# A nanobody against a cupin domain protein

An arginine, set between an aspartate and a tyrosine, marks one edge of the binding site on this cupin domain protein from Alphaproteobacteria. The site also includes a proline-bearing loop and a short strand leading into a loop with histidines. All structures and binding effects described here are computed, and none has been tested by experiment.

Target sequence: MPFPKFFADLPELDAPFDPAAVTARAIAGPEALAVFFEIHQDTSIAPHSHGDQWGMVIDGELHLKLEGEPRIFHPGESYDIPAGTVHSAFIPAGTRLLDVFAEPDRYKVKRG

Starting nanobody: EVQLVESGGGLVQAGGSLRLSCVASGITIENVQLAWYRQPPGNERDWVATIFQRDITYADSVKGRFTVSRDNAKNTLYLQMNSLEPEDTATYYCWDGLFNIWGQGTLVTVSS

Predicted starting complex, target first:
């Protein structure tokens, strides 16, 4: 199932993703940033760290490495990435994710 | 078309320093995840460091010796390498997370 039509009214991220490969729309609050990702092309995320992140797979799968430990997450499964944990990912086309960042400015939100 | 061009590699004595540059064209690097990788002779490519916005993450093997920086006005990513060791010998590549493009690489050789 695609995301609901009203998600089109959510602001897009001004984020480091090819818009042909990734659509990302957000709900931003003063304490956190919730992002709904749609992955249109296979996408790799280099190893990195940041503040706390929680997420879950809505559809498809997420290949996540946490400090070198690989795991594949399936729809309905959640992942907790504590602040400072080095992680990388591979996300096949067709995947939808919900990610919540404890840093409300983790990604900038387009104004417009 | 997006291109990344590395430069600054060469021969240096152990304990020495080099600064590598990666000049980007076809993208604006200000809000892009960028990374340095290296490929030692006869080995697989290893992750070195990632920068996104104010977040910089280093591989354990280079922490304290290597520093990543970015000059948005010159659209250039830098890698400052200090206290070089022979095991740092590799071809160094920059990578962008927006379009998943690699540079051609620049060879760094560290002699004892």
């Amino acid at each position: 199932m695609p995301f609901p039509k009203f998600f089109a009214d959510l602001p897009e991220l001004d984020a480091p993703f090819d818009p042909a490969a990734v659509t990302a729309r957000a709900i931003a609050g003063p304490e956190a940033l919730a992002v709904f990702f749609e992955i249109h092309q296979d996408t790799s995320i280099a190893p990195h760290s940041h503040g706390d992140q929680w997420g879950m797979v809505i559809d498809g799968e997420l290949h996540l490495k946490l400090e070198g430990e690989p795991r594949i997450f399936h729809p309905g499964e959640s992942y907790d990435i504590p602040a400072g944990t080095v992680h990388s990912a591979f996300i096949p086309a067709g995947t939808r994710l919900l990610d919540v960042f404890a840093e409300p400015d983790r990604y900038k939100v387009k104004r417009g | 078309e997006v291109q990344l061009v590395e430069s600054g590699g060469g021969l240096v004595q152990a304990g020495g320093s080099l600064r590598l540059s990666c000049v980007a064209s076809g993208i604006t690097i200000e809000n892009v995840q960028l990374a340095w990788y290296r490929q030692p002779p006869g080995n697989e490519r290893d992750w070195v460091a990632t920068i996104f916005q104010r977040d910089i993450t280093y591989a354990d093997s280079v922490k304290g010796r290597f520093t990543v920086s970015r000059d948005n006005a010159k659209n250039t990513l830098y890698l400052q390498m200090n206290s070089l060791e022979p095991e740092d010998t590799a071809t160094y590549y920059c990578w962008d997370g927006l379009f998943n493009i690699w540079g051609q690489g620049t060879l760094v050789t560290v002699s004892s």

Numbering runs sequentially along each chain. Each step makes substitutions in the incumbent, the best nanobody so far, and is judged against it.

## CDR2 and the charged loop

Step 1 is D55S, in CDR2. The aspartate forms a salt bridge with target R106, though it also lies near the like-charged target E103. The predicted effect is strongly negative. The variant has no reliable binding pose, suggesting that the salt bridge outweighs any repulsion.

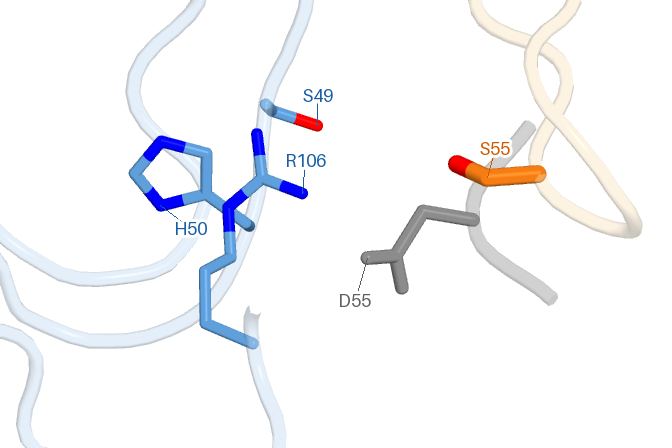
D55S is shown with target S49, H50 and R106, with the old side chain gray, the new one orange and the target blue. Each close-up shows one of several predicted models, with close polar atoms joined by dashes; the text follows the consensus of the predictions, so the two can differ.

## CDR3, CDR1 and the proline loop

Step 2 is Q53E/L98V/F99S. In CDR2, Q53 grazes target D105 and R106. In CDR3, L98 packs against target P16 and F17 and shares a backbone hydrogen bond with target D18, on which the binder's F99 rests. Predicted affinity is lower. E53 reaches target P16, V98 loses the backbone bond, and S99 makes no lasting contact. Losing the aromatic ring may matter, but the substitutions share the result.

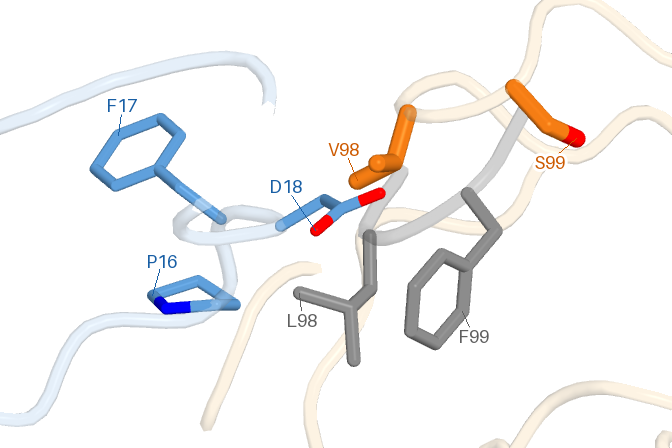
L98V and F99S are shown with target P16, F17 and D18.

Step 3, W95V, replaces a CDR3 tryptophan lying against target A46. It is predicted to be tolerated, and the incumbent stays. Valine makes no steady contact, but the binder's Y37 now meets target A46, and its N31 and V32 meet target P16, perhaps offsetting lost contacts.

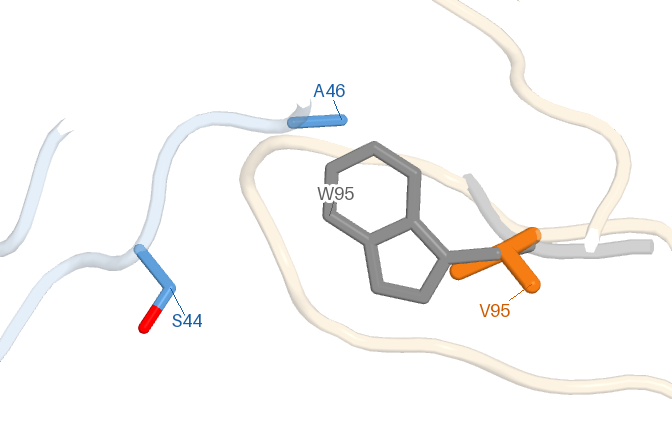
W95V is shown with target S44 and A46.

Step 4 makes L98V alone, shortening the side chain over target P16 and F17. Predicted binding is essentially unchanged, so leucine stays. Valine keeps both contacts and the backbone bond to target D18, so this substitution by itself is unlikely to explain step 2.

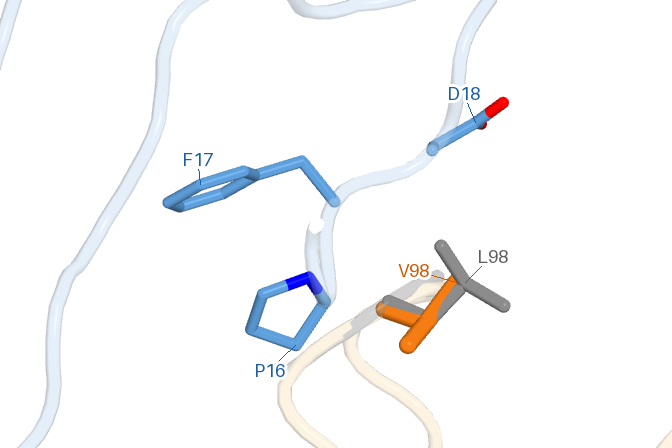
L98V is shown with target P16, F17 and D18.

Step 5, L98R, puts a long, positive side chain in place of that same leucine. Predicted affinity is higher, and R98 is carried forward. Arginine still covers target P16 and F17, while the binder's N31 and Q33 gain hydrogen bonds to target D14 and the A46 backbone. Its charge plausibly suits a loop containing target D14 and D18.

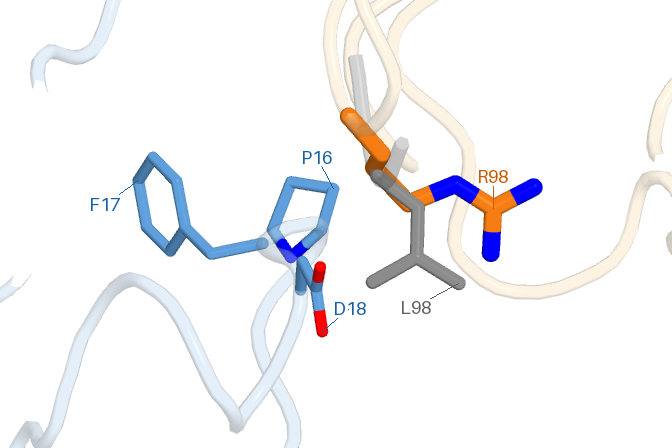
L98R is shown with target P16, F17 and D18.

Step 6 is N31G, in CDR1, where the asparagine bonds to target D14 and packs against target A15. The substitution is expected to hurt. Glycine only brushes target P16, and the missing amide probably accounts for the loss.

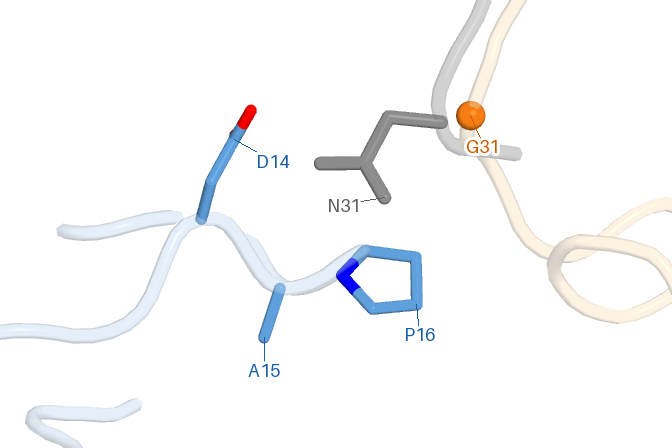
N31G is shown with target D14, A15 and P16.

## Across the binding loops

Step 7, I56K, changes a CDR2 residue with no stable target contact. It is predicted to be advantageous and joins the incumbent. Lysine makes no stable contact either, although the binder's T50 and D55 now pack against target H48 and H50, respectively. The contacts offer no clear explanation.

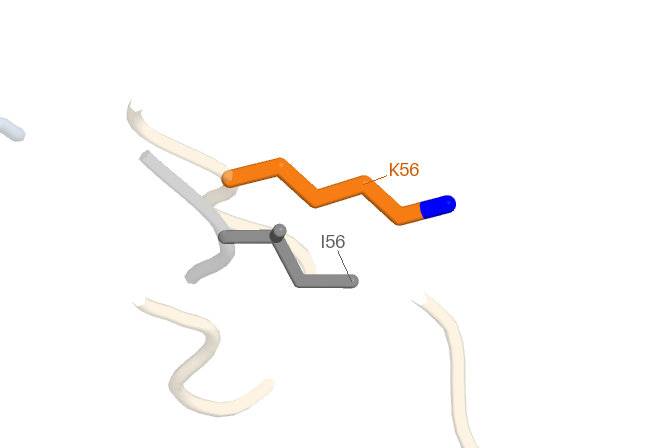
I56K is shown, with no target residue near enough to draw.

Step 8, W95I, again replaces the tryptophan on target A46. Predicted binding is weaker. Isoleucine loses that contact, and the binder's R98 loses hydrogen bonds to the backbone of target A15, F17 and D18. Since valine was tolerated earlier, the cost may depend on the surrounding CDR3, which now carries arginine.

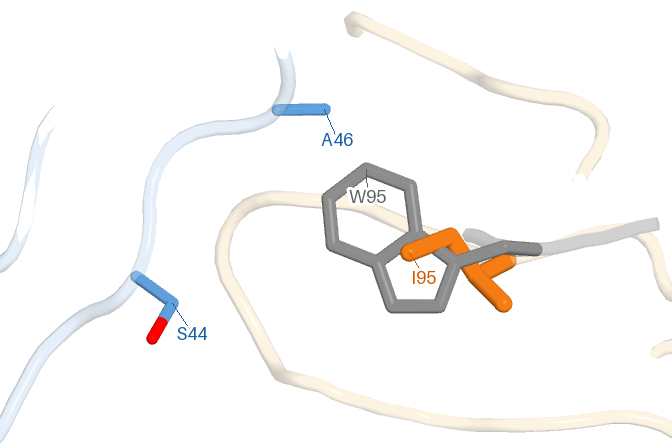
W95I is shown with target S44 and A46.

Step 9 is R54M/T57F/R98A. In this incumbent, R54 only skims target D105, while T57 packs against target H48 and V86 and hydrogen-bonds to target S49. R98 forms a salt bridge with target D14 and bonds to the loop's backbone. The combination is predicted to be severely damaging. No dependable pose emerges, possibly because polar contacts are removed from two separate patches at once.

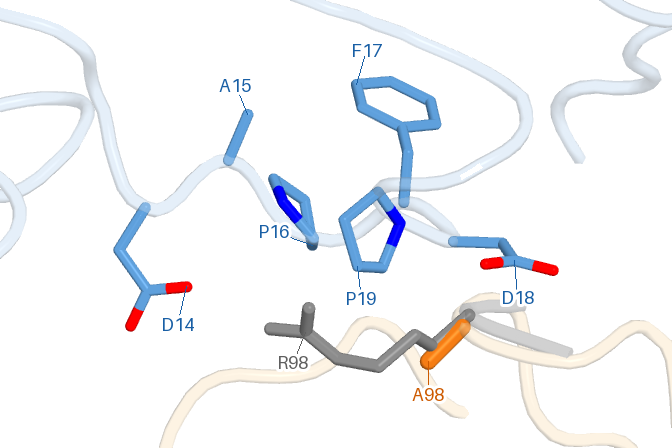
R98A, with the variant laid onto the earlier design's pose, is shown with target D14, A15, P16, F17, D18 and P19.

Step 10 is V32W/Q33L/Q53E. All three old residues touch lightly: V32 at target P16, Q33 around target P16, I45, A46 and H48, and Q53 at target D105 and R106. Predicted affinity is much lower. L33 meets target I45, but W32 gains no packing, and the binder's N31 and R98 lose bonds to the target backbone. Tryptophan's bulk might disturb the fit, though no substitution is isolated.

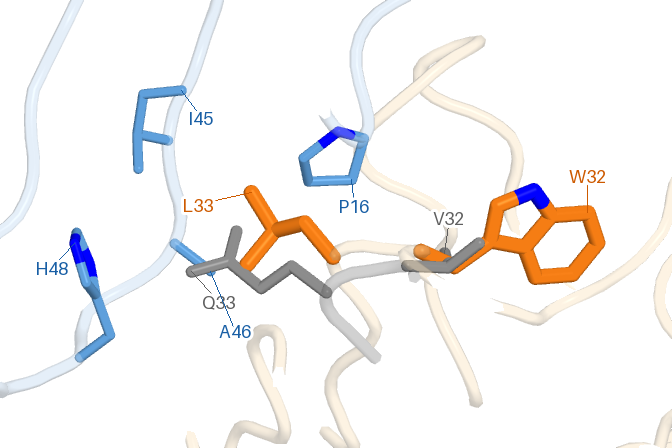
Q33L and V32W are shown with target P16, I45, A46 and H48.

Step 11 is N31Q/F52L/D55S. N31 bonds to target D14, F52 in CDR2 packs against target P16, R106 and Y107, and D55 pairs with target R106. Predicted binding is far weaker. Q31 and L52 make only glancing contact, and S55 trades the salt bridge for a bond to the target S49 backbone. This agrees with step 1, although all three may contribute.

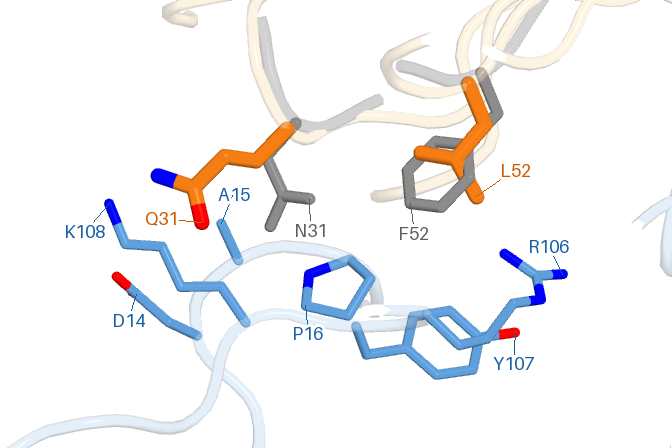
N31Q and F52L are shown with target D14, A15, P16, R106, Y107 and K108.

## CDR3 and its surroundings

Step 12, N100Q, lengthens a CDR3 residue that has no regular contact with the target. The predicted effect is positive, and Q100 is retained. Glutamine packs against target S44 and hydrogen-bonds to its backbone, and the binder's W95 now touches that serine too. The extra methylene seems to bring the amide within reach of the strand.

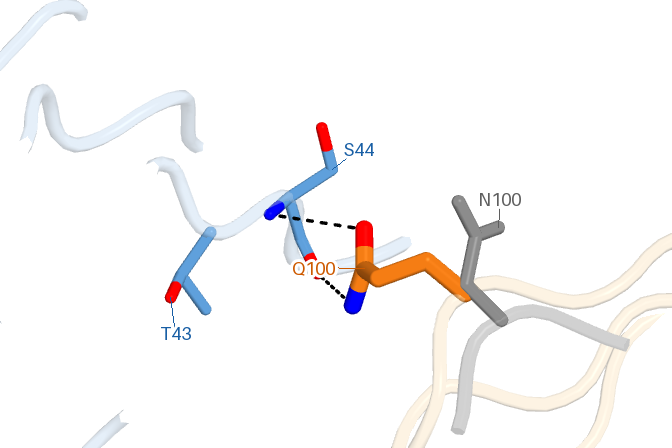
N100Q is shown with target T43 and S44.

Step 13 is A35K/D55L/R98L. A35, in CDR1, is in faint contact with target A46, D55 pairs with target R106, and R98 lies along target P16 to D18. The set is expected to hurt greatly. No trustworthy pose is found. Losing the salt bridge is a likely cause, but burying lysine or removing arginine could add to it.

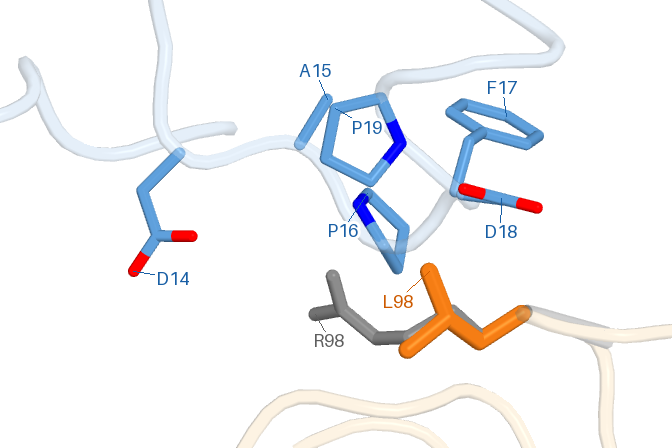
R98L, with the variant laid onto the earlier design's pose, is shown with target D14, A15, P16, F17, D18 and P19.

Step 14, Q100T, replaces the glutamine bonded to target S44. Predicted affinity is sharply lower. Threonine holds no contact, and the binder's W95 also loses the serine. Like asparagine, threonine appears too short.

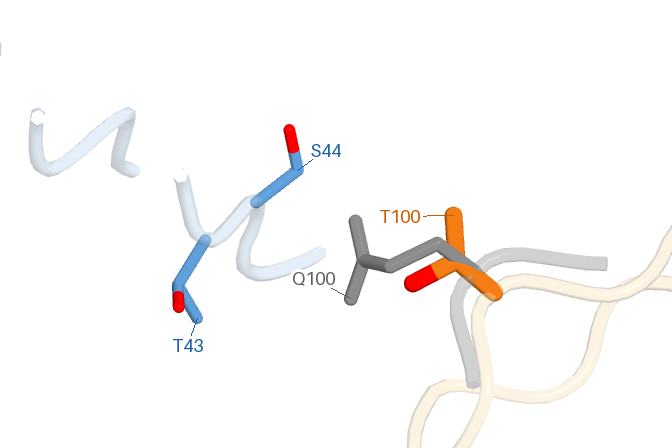
Q100T is shown with target T43 and S44.

## Around the proline

Step 15 is V32I/Q53N/R98K. V32 grazes target P16, Q53 grazes target R106, and R98 packs along the proline loop and bonds to its backbone. Predicted binding is stronger, and all three are kept. I32 now packs against target P16, N53 remains peripheral, and K98 covers target P16, F17 and D18 without the backbone bonds. Closer nonpolar packing may help, but the credit is shared.

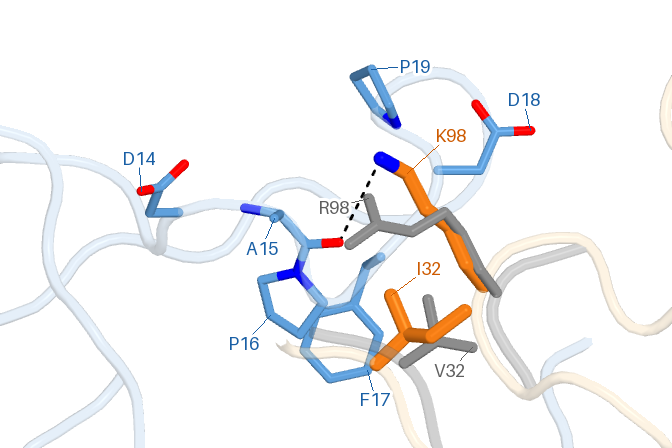
R98K and V32I are shown with target D14, A15, P16, F17, D18 and P19.

Step 16, I32M, exchanges the branched side chain on target P16 for a flexible one. The predicted effect is negative. Methionine scarcely reaches the proline, suggesting that isoleucine's shape fills this space better.

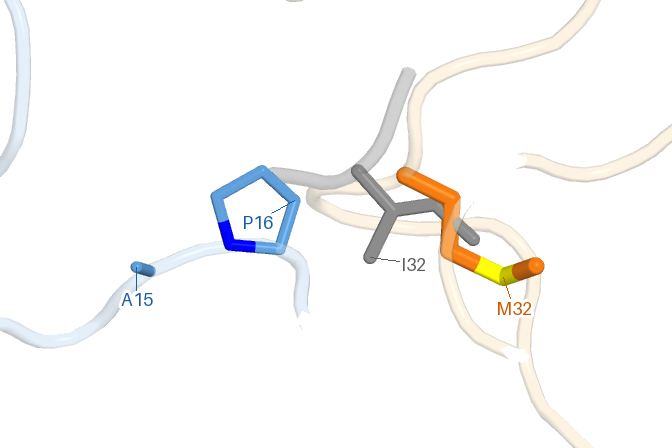
I32M is shown with target A15 and P16.

## What the target wants

The best design is the product of step 15, carrying V32I/Q53N/I56K/L98K/N100Q relative to the start. Its interface is modeled with confidence, and its predicted binding is far stronger than the starting nanobody's.

Final nanobody: EVQLVESGGGLVQAGGSLRLSCVASGITIENIQLAWYRQPPGNERDWVATIFNRDKTYADSVKGRFTVSRDNAKNTLYLQMNSLEPEDTATYYCWDGKFQIWGQGTLVTVSS

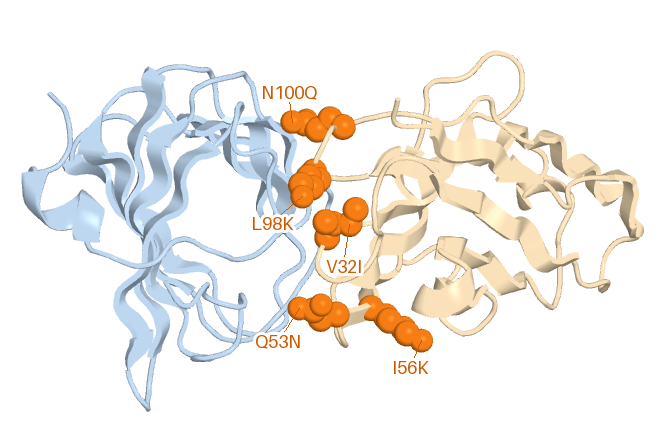
The whole final complex is shown with the target pale blue, the binder pale orange and side chains that differ from the start as orange spheres.

The predictions favor aspartate at binder position 55, opposite target R106, and glutamine at 100, long enough to reach the target S44 backbone. At the target's proline loop, they favor isoleucine at binder position 32 and a long, positive side chain at 98. Asparagine is preferred to glycine at binder position 31, where it ends up bonding to target K108. Lysine at binder position 56 is favored for unclear reasons.

Other binder residues support the modeled interface but were not varied individually. Framework W47, with T50 and T57, holds target P47 to S49 and V86. F52 covers target R106 and Y107, R54 pairs with target D105, Q33 bonds to the target A46 backbone, and F99 rests on target D18.

In the binder, the predictions argue against removing the charge at 55, shortening 100, placing methionine at 32, or replacing W95 with isoleucine when 98 is arginine.